# An antibody against a polyhydroxyalkanoic acid system protein

The surface this antibody covers is one side of a helix, together with the strand that follows it and a greasy patch shared with another helix. It belongs to a polyhydroxyalkanoic acid system protein from Gammaproteobacteria. All the structures here are computed, and so is every verdict on whether binding rises or falls; nothing is measured.

Target: MSSLCIKRQHTMAPDKLKSEVEALADKLVDKFGGSYQWEGDKIRYAYSGGVKASVACTPKDVQVDVELGMMMSMLKGKIKSEVEGYLDKHIT

Starting antibody Fv: VH: EVKLVESGGGLGQPGGSLRLSCATSGFDSNDYSFNWARQPPGKALEWLGFIRPPLGGDTTEYSASVKGRFTISRDNSQGILYLQMNTLRAEDSATYYCARLYERRLDYWGQGTSVTVSS VL: DVLMTQTPLSLPVSLGDQASISCRFSQSLLDSNGNINLEWYLQKSGQSPKLLIYKVSNRASGVPDRFSGSGSGTDFTLKISRVEAEDLGVYYCFQQLGNRYTFGGGTKLEIK

Folding the sequences together gives this model.
Amino acid sequence: MSSLCIKRQHTMAPDKLKSEVEALADKLVDKFGGSYQWEGDKIRYAYSGGVKASVACTPKDVQVDVELGMMMSMLKGKIKSEVEGYLDKHIT
Amino acid sequence: EVKLVESGGGLGQPGGSLRLSCATSGFDSNDYSFNWARQPPGKALEWLGFIRPPLGGDTTEYSASVKGRFTISRDNSQGILYLQMNTLRAEDSATYYCARLYERRLDYWGQGTSVTVSS
Amino acid sequence: DVLMTQTPLSLPVSLGDQASISCRFSQSLLDSNGNINLEWYLQKSGQSPKLLIYKVSNRASGVPDRFSGSGSGTDFTLKISRVEAEDLGVYYCFQQLGNRYTFGGGTKLEIK
Repeated sequence: MSSLCIKRQHTMAPDKLKSEVEALADKLVDKFGGSYQWEGDKIRYAYSGGVKASVACTPKDVQVDVELGMMMSMLKGKIKSEVEGYLDKHIT
Repeated sequence: EVKLVESGGGLGQPGGSLRLSCATSGFDSNDYSFNWARQPPGKALEWLGFIRPPLGGDTTEYSASVKGRFTISRDNSQGILYLQMNTLRAEDSATYYCARLYERRLDYWGQGTSVTVSS
Repeated sequence: DVLMTQTPLSLPVSLGDQASISCRFSQSLLDSNGNINLEWYLQKSGQSPKLLIYKVSNRASGVPDRFSGSGSGTDFTLKISRVEAEDLGVYYCFQQLGNRYTFGGGTKLEIK
């Protein structure tokens, strides 16, 4: 088991931020399958093969938490890089 | 530029096999899922299946119409997708397309490769 | 599998007419997340399909605003407010519920 926590500040309108966060969740579904759902201002994503993530949106920041199962832990670095790359490109 | 090119089409025999290829260029194919679809002459598009990227385990899903006969695979070092077509039938005659999946949509398609299965 | 019916199969129009194309499904396309992944594609003669609309109502880049998508649950509609010559071809809806996807049967938009 391993985990990631990635946080970024932003100045985005709520609708814009939620759109970008949902696009990130769509990319996770494209890559792994699984599903996600909104719970208020947070997306929860789960894939039974060993990926769980949440993306919490506040007026000032966005936080991505990822939990990886044993088989997925060896991909931690690549998953971290993809999440950071997405956030750096799309969260302003 | 993003480009997908299908090849390997041609004449097949009923009960025989063909393997189609989809060469990708202009992007890192290892970041994407790919779908296969076909279109018989003068008929509608039919979805066949998809393959997930290596991070997703190269896992596949298939339409009921081809499951058990067709296999989708990928050579991740070369960026080539494959459609292995076994136990060919006359109704498999069609133009075959590969398409890239991006944020739940098929944003780039190849030009297609034609397959004819005749007795 | 999700069953679907796309209507009409052929839609003859005059240039400047409004056109309306429908897709109806045997079950709701609403996933557990409240999302609907329903798309519209146009295939012109001799070409590969091209994306017009995604997630029911969002126009893809470069698609004119005379194209609009709507619907919910089981019933979805593509409208073209004023048909132009470049709009002629075959339109397909496409759904992505679960792990088995479906194209509609197609609607040929053609001149009367």

Binder residues are labelled HC (heavy chain) or LC (light chain) and numbered sequentially along each chain, not by an antibody scheme. Unlabelled residues are the target's.

The main helix presents Ala23, Asp26, Val29 and Asp30 to the binder's CDR-H3 loop. It ends in Lys31 and Phe32, where CDR-H2 sits and reaches across to Leu75, Lys78 and Ile79. The light chain meets Asp26 and the strand at Tyr36 and Gln37. Each mutant is built on the best design so far, called the reference, and compared with it.

## CDR-H2 at the end of the helix

The first edit is HC G56F, at a glycine that only grazes Lys31 and Phe32. With this edit applied, binding is predicted to go down. The mutant has no reliable placement on the target, so its contacts can't be read. A phenyl ring may need more room than the loop has here.

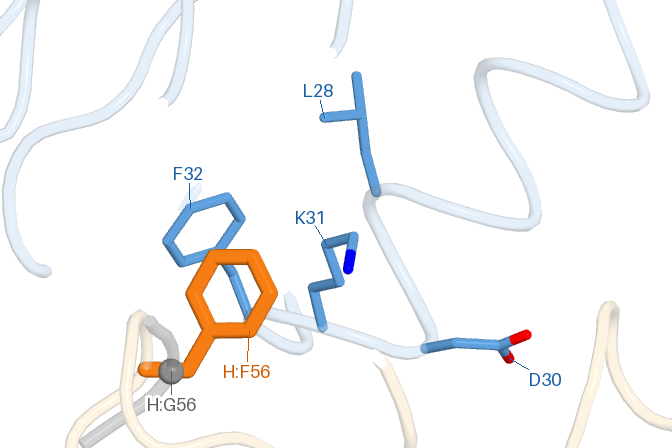
HC G56F laid onto the reference pose near target Lys31 and Phe32, with the old side chain gray, the new one orange and target residues blue. Each close-up shows one of several predicted models, with close polar atoms joined by dashes; the text follows the consensus of the predictions, so the two can differ.

HC P53T replaces a CDR-H2 proline that rests against Lys31. In terms of predicted binding, this makes the mutant inferior to the reference. No dependable pose emerges. Proline restricts the backbone, and threonine, though similar in size, may not hold the loop in the same shape.

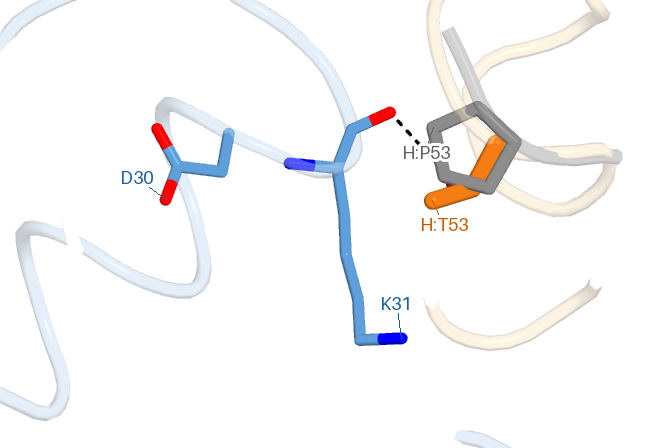
HC P53T beside target Asp30 and Lys31.

HC P53S puts serine at the same contact with Lys31. As a result, predicted affinity decreases, and the pose is again uncertain. Serine lacks threonine's branch, so the more likely problem is what the two share: a hydroxyl side chain in place of a rigid, nonpolar ring.

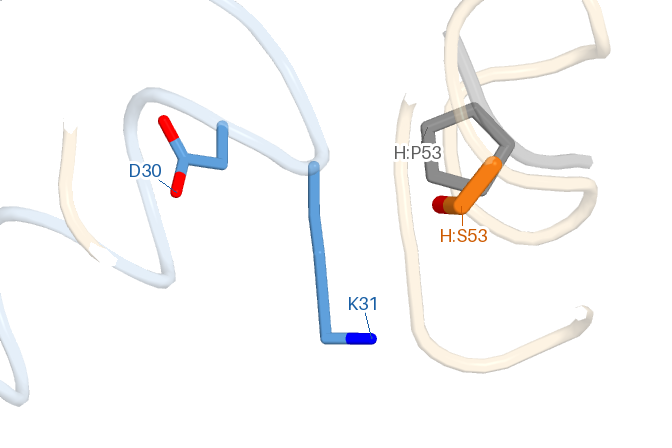
HC P53S with target Asp30 and Lys31.

HC G56Q returns to the glycine skimming Lys31 and Phe32. Given this edit, the antibody is predicted to bind worse. Its position on the target is unresolved. Since a flexible polar side chain loses out just as an aromatic one does, the loop may depend on glycine's small size or backbone freedom.

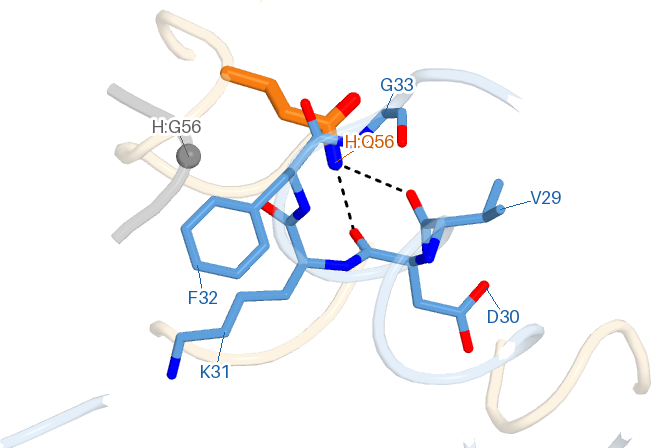
HC G56Q near target Lys31, Phe32 and Gly33.

Next comes HC R52Y, at a CDR-H2 arginine lying against Phe32. Binding drops, according to the model, and there is no trustworthy pose to explain why. Tyrosine might seem a natural partner for phenylalanine, but arginine's flat, charged tip also sits well on aromatic rings, and its flexible stem may fit more easily.

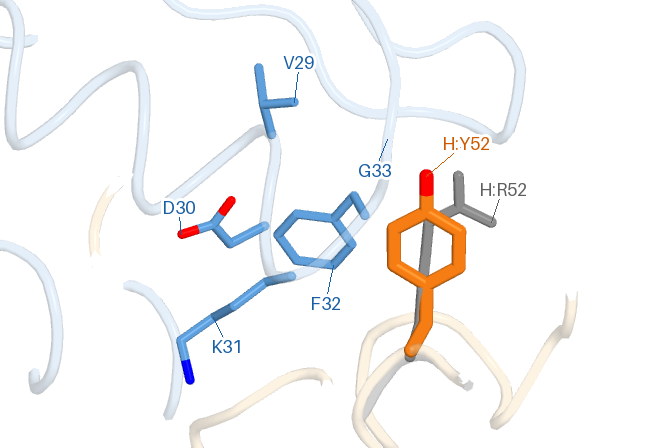
HC R52Y beside target Lys31, Phe32 and Gly33.

## The helix face and the greasy patch

In CDR-H3, HC Glu103 leans on Ala23 and hydrogen-bonds to Asp30 through its backbone. The edit HC E103D shortens it by one carbon. This is expected to leave the antibody binding less tightly. The modelled pose is unreliable, but aspartate has less reach toward Ala23 and still carries a negative charge near Asp26 and Asp30.

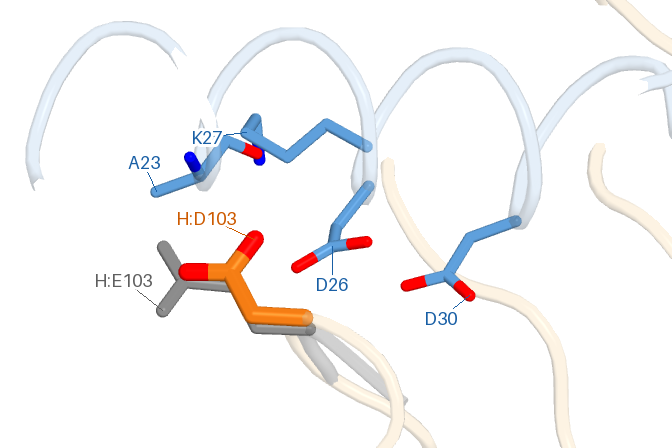
HC E103D with target Ala23, Asp26, Lys27 and Asp30.

HC L55Q alters the CDR-H2 leucine nestled among Phe32, Leu75, Lys78 and Ile79. If it is applied, binding is expected to go down. The mutant finds no convincing pose. These neighbours offer mostly hydrocarbon, including the stem of Lys78, so a polar amide would probably give up water without finding new partners.

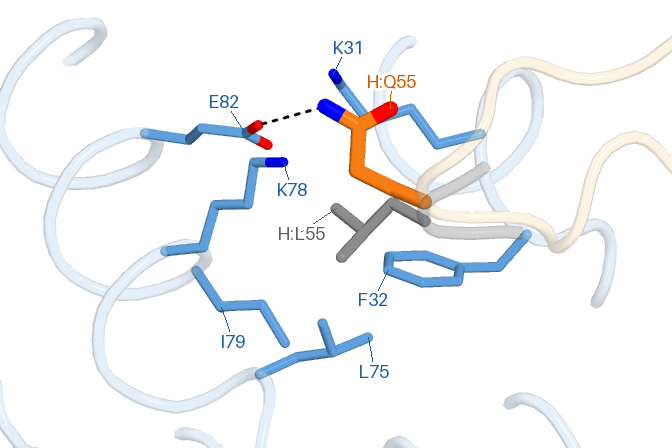
HC L55Q among target Phe32, Leu75, Lys78 and Ile79.

HC R104Q changes a CDR-H3 arginine that lies across Asp26 and Val29 and holds Asp30 by both a salt bridge and a backbone hydrogen bond. For modelled binding, the edit makes the mutant far superior to the reference. It is carried forward as the new reference.

HC Gln104 keeps the packing and the backbone bond, and trades the salt bridge for a hydrogen bond to Asp30. The contacts alone don't explain so large a gain. Perhaps the shorter, neutral side chain fits better and costs less to bury.

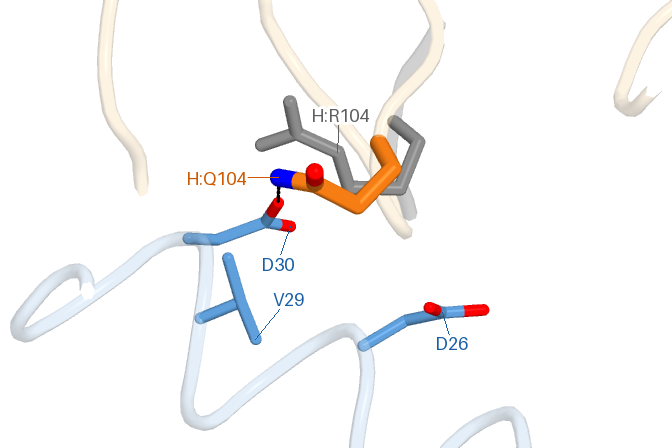
HC R104Q against target Asp26, Val29 and Asp30.

## Around Asp30 and Phe32

HC S33R replaces a CDR-H1 serine that hydrogen-bonds to the backbone of Asp30. With it, computed affinity decreases sharply. The arginine bonds to the backbones of Val29 and Asp30 and presses against Asp30, but HC Leu55 loses touch with Lys78. The longer side chain may nudge the antibody out of its seat, so extra local contacts need not make a better interface.

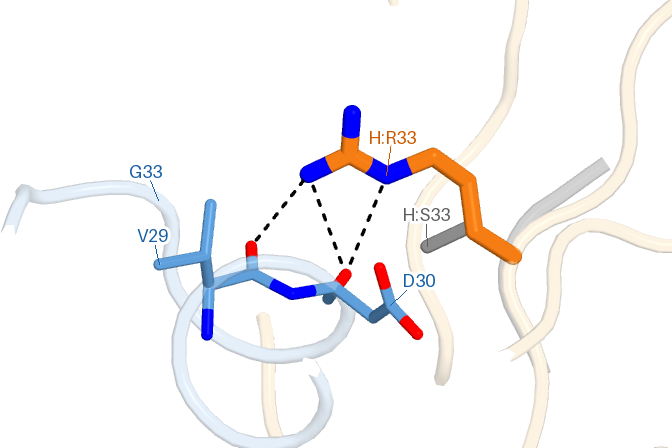
HC S33R with target Val29, Asp30 and Gly33.

HC L101F enlarges the CDR-H3 leucine that sits against Asp30. With phenylalanine here, the antibody is expected to bind much worse. No firm pose is found. Several binder residues converge on Asp30, and a broad, rigid ring may not fit among them.

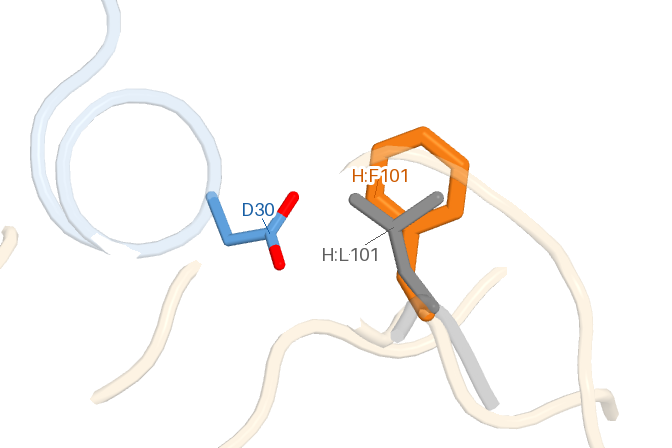
HC L101F next to target Asp30.

HC P53Y tries an aromatic residue in place of the proline on Lys31. Modelled binding drops steeply, and the mutant can't be placed with confidence. Like threonine and serine, tyrosine removes the backbone constraint, and it adds bulk that may be hard to accommodate.

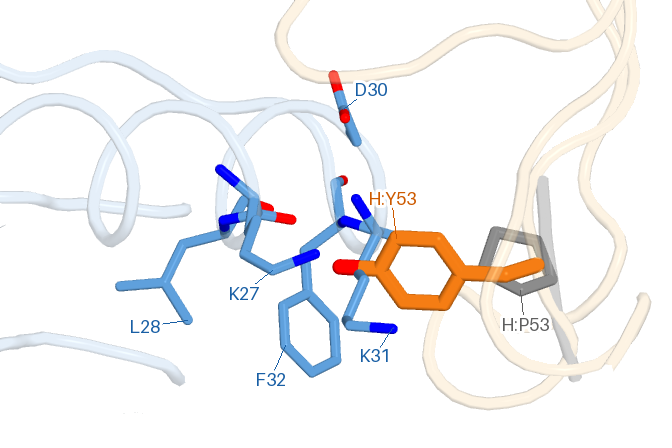
HC P53Y laid onto the reference pose near target Asp30, Lys31 and Phe32.

HC L55Y swaps the leucine touching Phe32, Leu75, Lys78 and Ile79 for tyrosine. This is predicted to leave the antibody binding far less tightly. The pose is too uncertain to interpret. Taken with the glutamine mutant, the result suggests that the patch suits a compact, wholly nonpolar side chain.

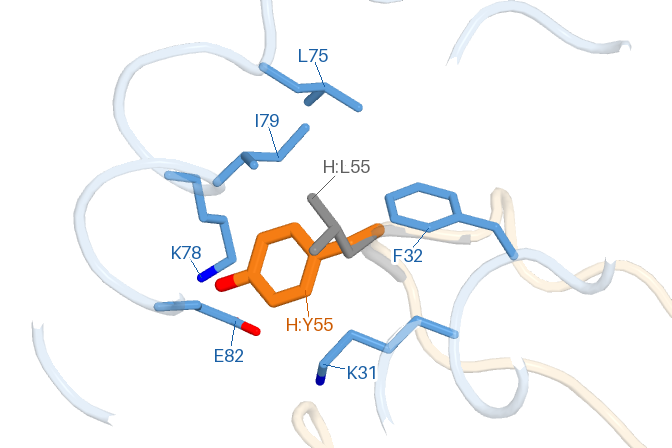
HC L55Y laid onto the reference pose among target Phe32, Leu75, Lys78 and Ile79.

## Along the helix, from Asp26 to Gly33

In the current reference, HC Glu103 touches Ala23 and Lys27 and keeps its backbone bond to Asp30. HC E103R reverses its charge. When this edit is applied, binding is predicted to go up. The mutant becomes the reference, carrying both HC R104Q and HC E103R.

HC Arg103 lies along Ala23 and Asp26, forms a salt bridge with Asp26 and retains the backbone bond. Elsewhere, HC Arg105 gains its own salt bridge to Asp26 and LC Asp31 gains a hydrogen bond to Ser35, while HC Gln104 stops packing against Asp26. A long, positive side chain plausibly suits this acidic stretch better than either glutamate or aspartate.

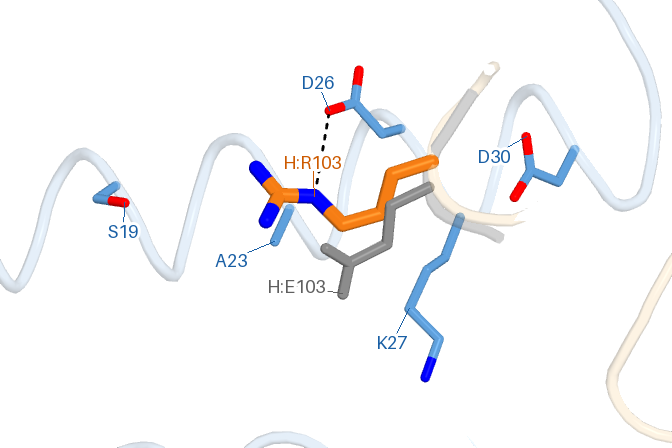
HC E103R with target Ala23, Asp26, Lys27 and Asp30.

HC P53G removes the proline ring that rests on Lys31. In terms of computed binding, the mutant is inferior to the reference. Glycine makes no consistent contact with the target, and the bond from LC Asp31 to Ser35 disappears. All four substitutes point the same way: proline probably supplies both a packing surface and a well-defined loop shape.

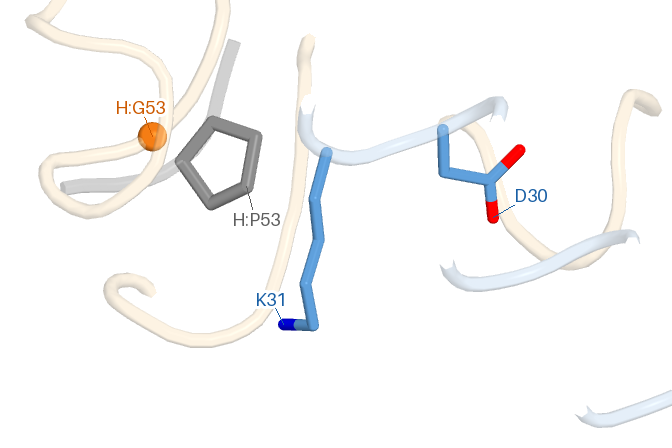
HC P53G beside target Asp30 and Lys31.

HC L101H puts histidine where leucine meets Asp30. Predicted affinity decreases greatly as a result. The histidine hardly reaches Asp30, and a new hydrogen bond from HC Gln104 to Asp26 does not make up the loss. As with phenylalanine, a flat ring seems a poor match for the space that leucine fills.

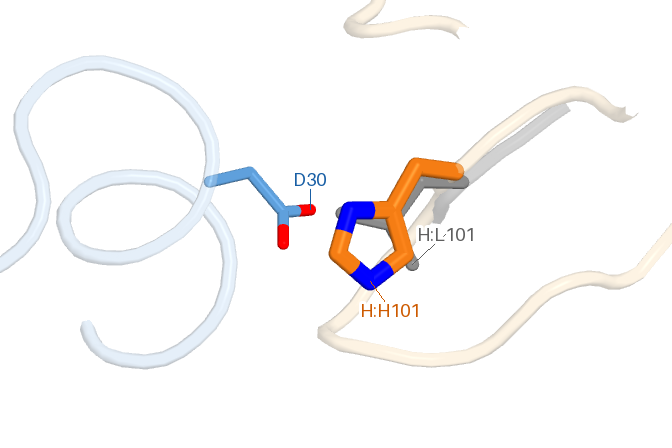
HC L101H next to target Asp30.

HC G56R places arginine at the glycine that brushes Lys31 and Phe32. Given this edit, the antibody is predicted to bind far worse. The arginine settles against Lys31, Phe32 and Gly33, and HC Asp31 gains a salt bridge to Lys31.

However, HC Asp31 loses its backbone bond to Lys31, HC Ser33 loses its bond to Asp30, and HC Arg52 comes off Phe32. Making room for a side chain here appears to disturb the surrounding contacts, which would also fit the phenylalanine and glutamine results.

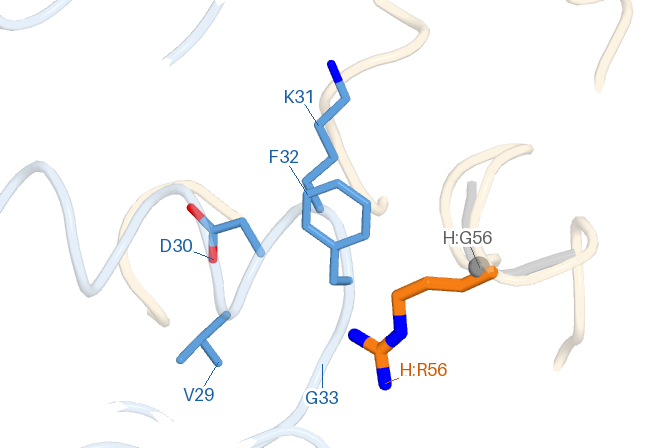
HC G56R near target Lys31, Phe32 and Gly33, with the reference binder laid onto the mutant's pose.

## What this surface wants

The best design carries HC E103R and HC R104Q. It is predicted to bind far better than the starting antibody, with a confidently modelled interface.

Final antibody Fv: VH: EVKLVESGGGLGQPGGSLRLSCATSGFDSNDYSFNWARQPPGKALEWLGFIRPPLGGDTTEYSASVKGRFTISRDNSQGILYLQMNTLRAEDSATYYCARLYRQRLDYWGQGTSVTVSS VL: DVLMTQTPLSLPVSLGDQASISCRFSQSLLDSNGNINLEWYLQKSGQSPKLLIYKVSNRASGVPDRFSGSGSGTDFTLKISRVEAEDLGVYYCFQQLGNRYTFGGGTKLEIK

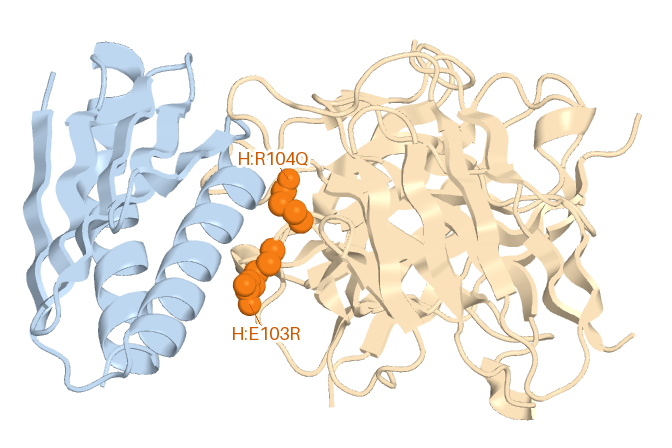
The whole final complex, with the target pale blue, the binder pale orange and the side chains of HC E103R and HC R104Q as orange spheres.

The predictions favor different treatment for the two aspartates on the helix. Asp26 takes positive partners: HC Arg103, HC Arg105 and LC Lys55, which also pairs with Glu22. Asp30 does well with neutral ones: an amide at HC 104, a small hydroxyl at HC 33, leucine at HC 101, and the backbone of HC 103 and 104. LC Asp31, LC Asn33 and LC Asn35 add polar contacts along the strand, though no edit tests them.

At the end of the helix, the predictions favor keeping CDR-H2 intact, with HC Arg52 on Phe32, HC Pro53 on Lys31, HC Leu55 in the patch with Leu75 and Ile79, and glycine at HC 56. They argue against acids at HC 103, arginine at HC 33 or 104, rings at HC 101, and polar or bulky replacements at HC 55. A new contact or salt bridge is best avoided when it comes at the cost of the existing fit around Asp30, Lys31 and Phe32.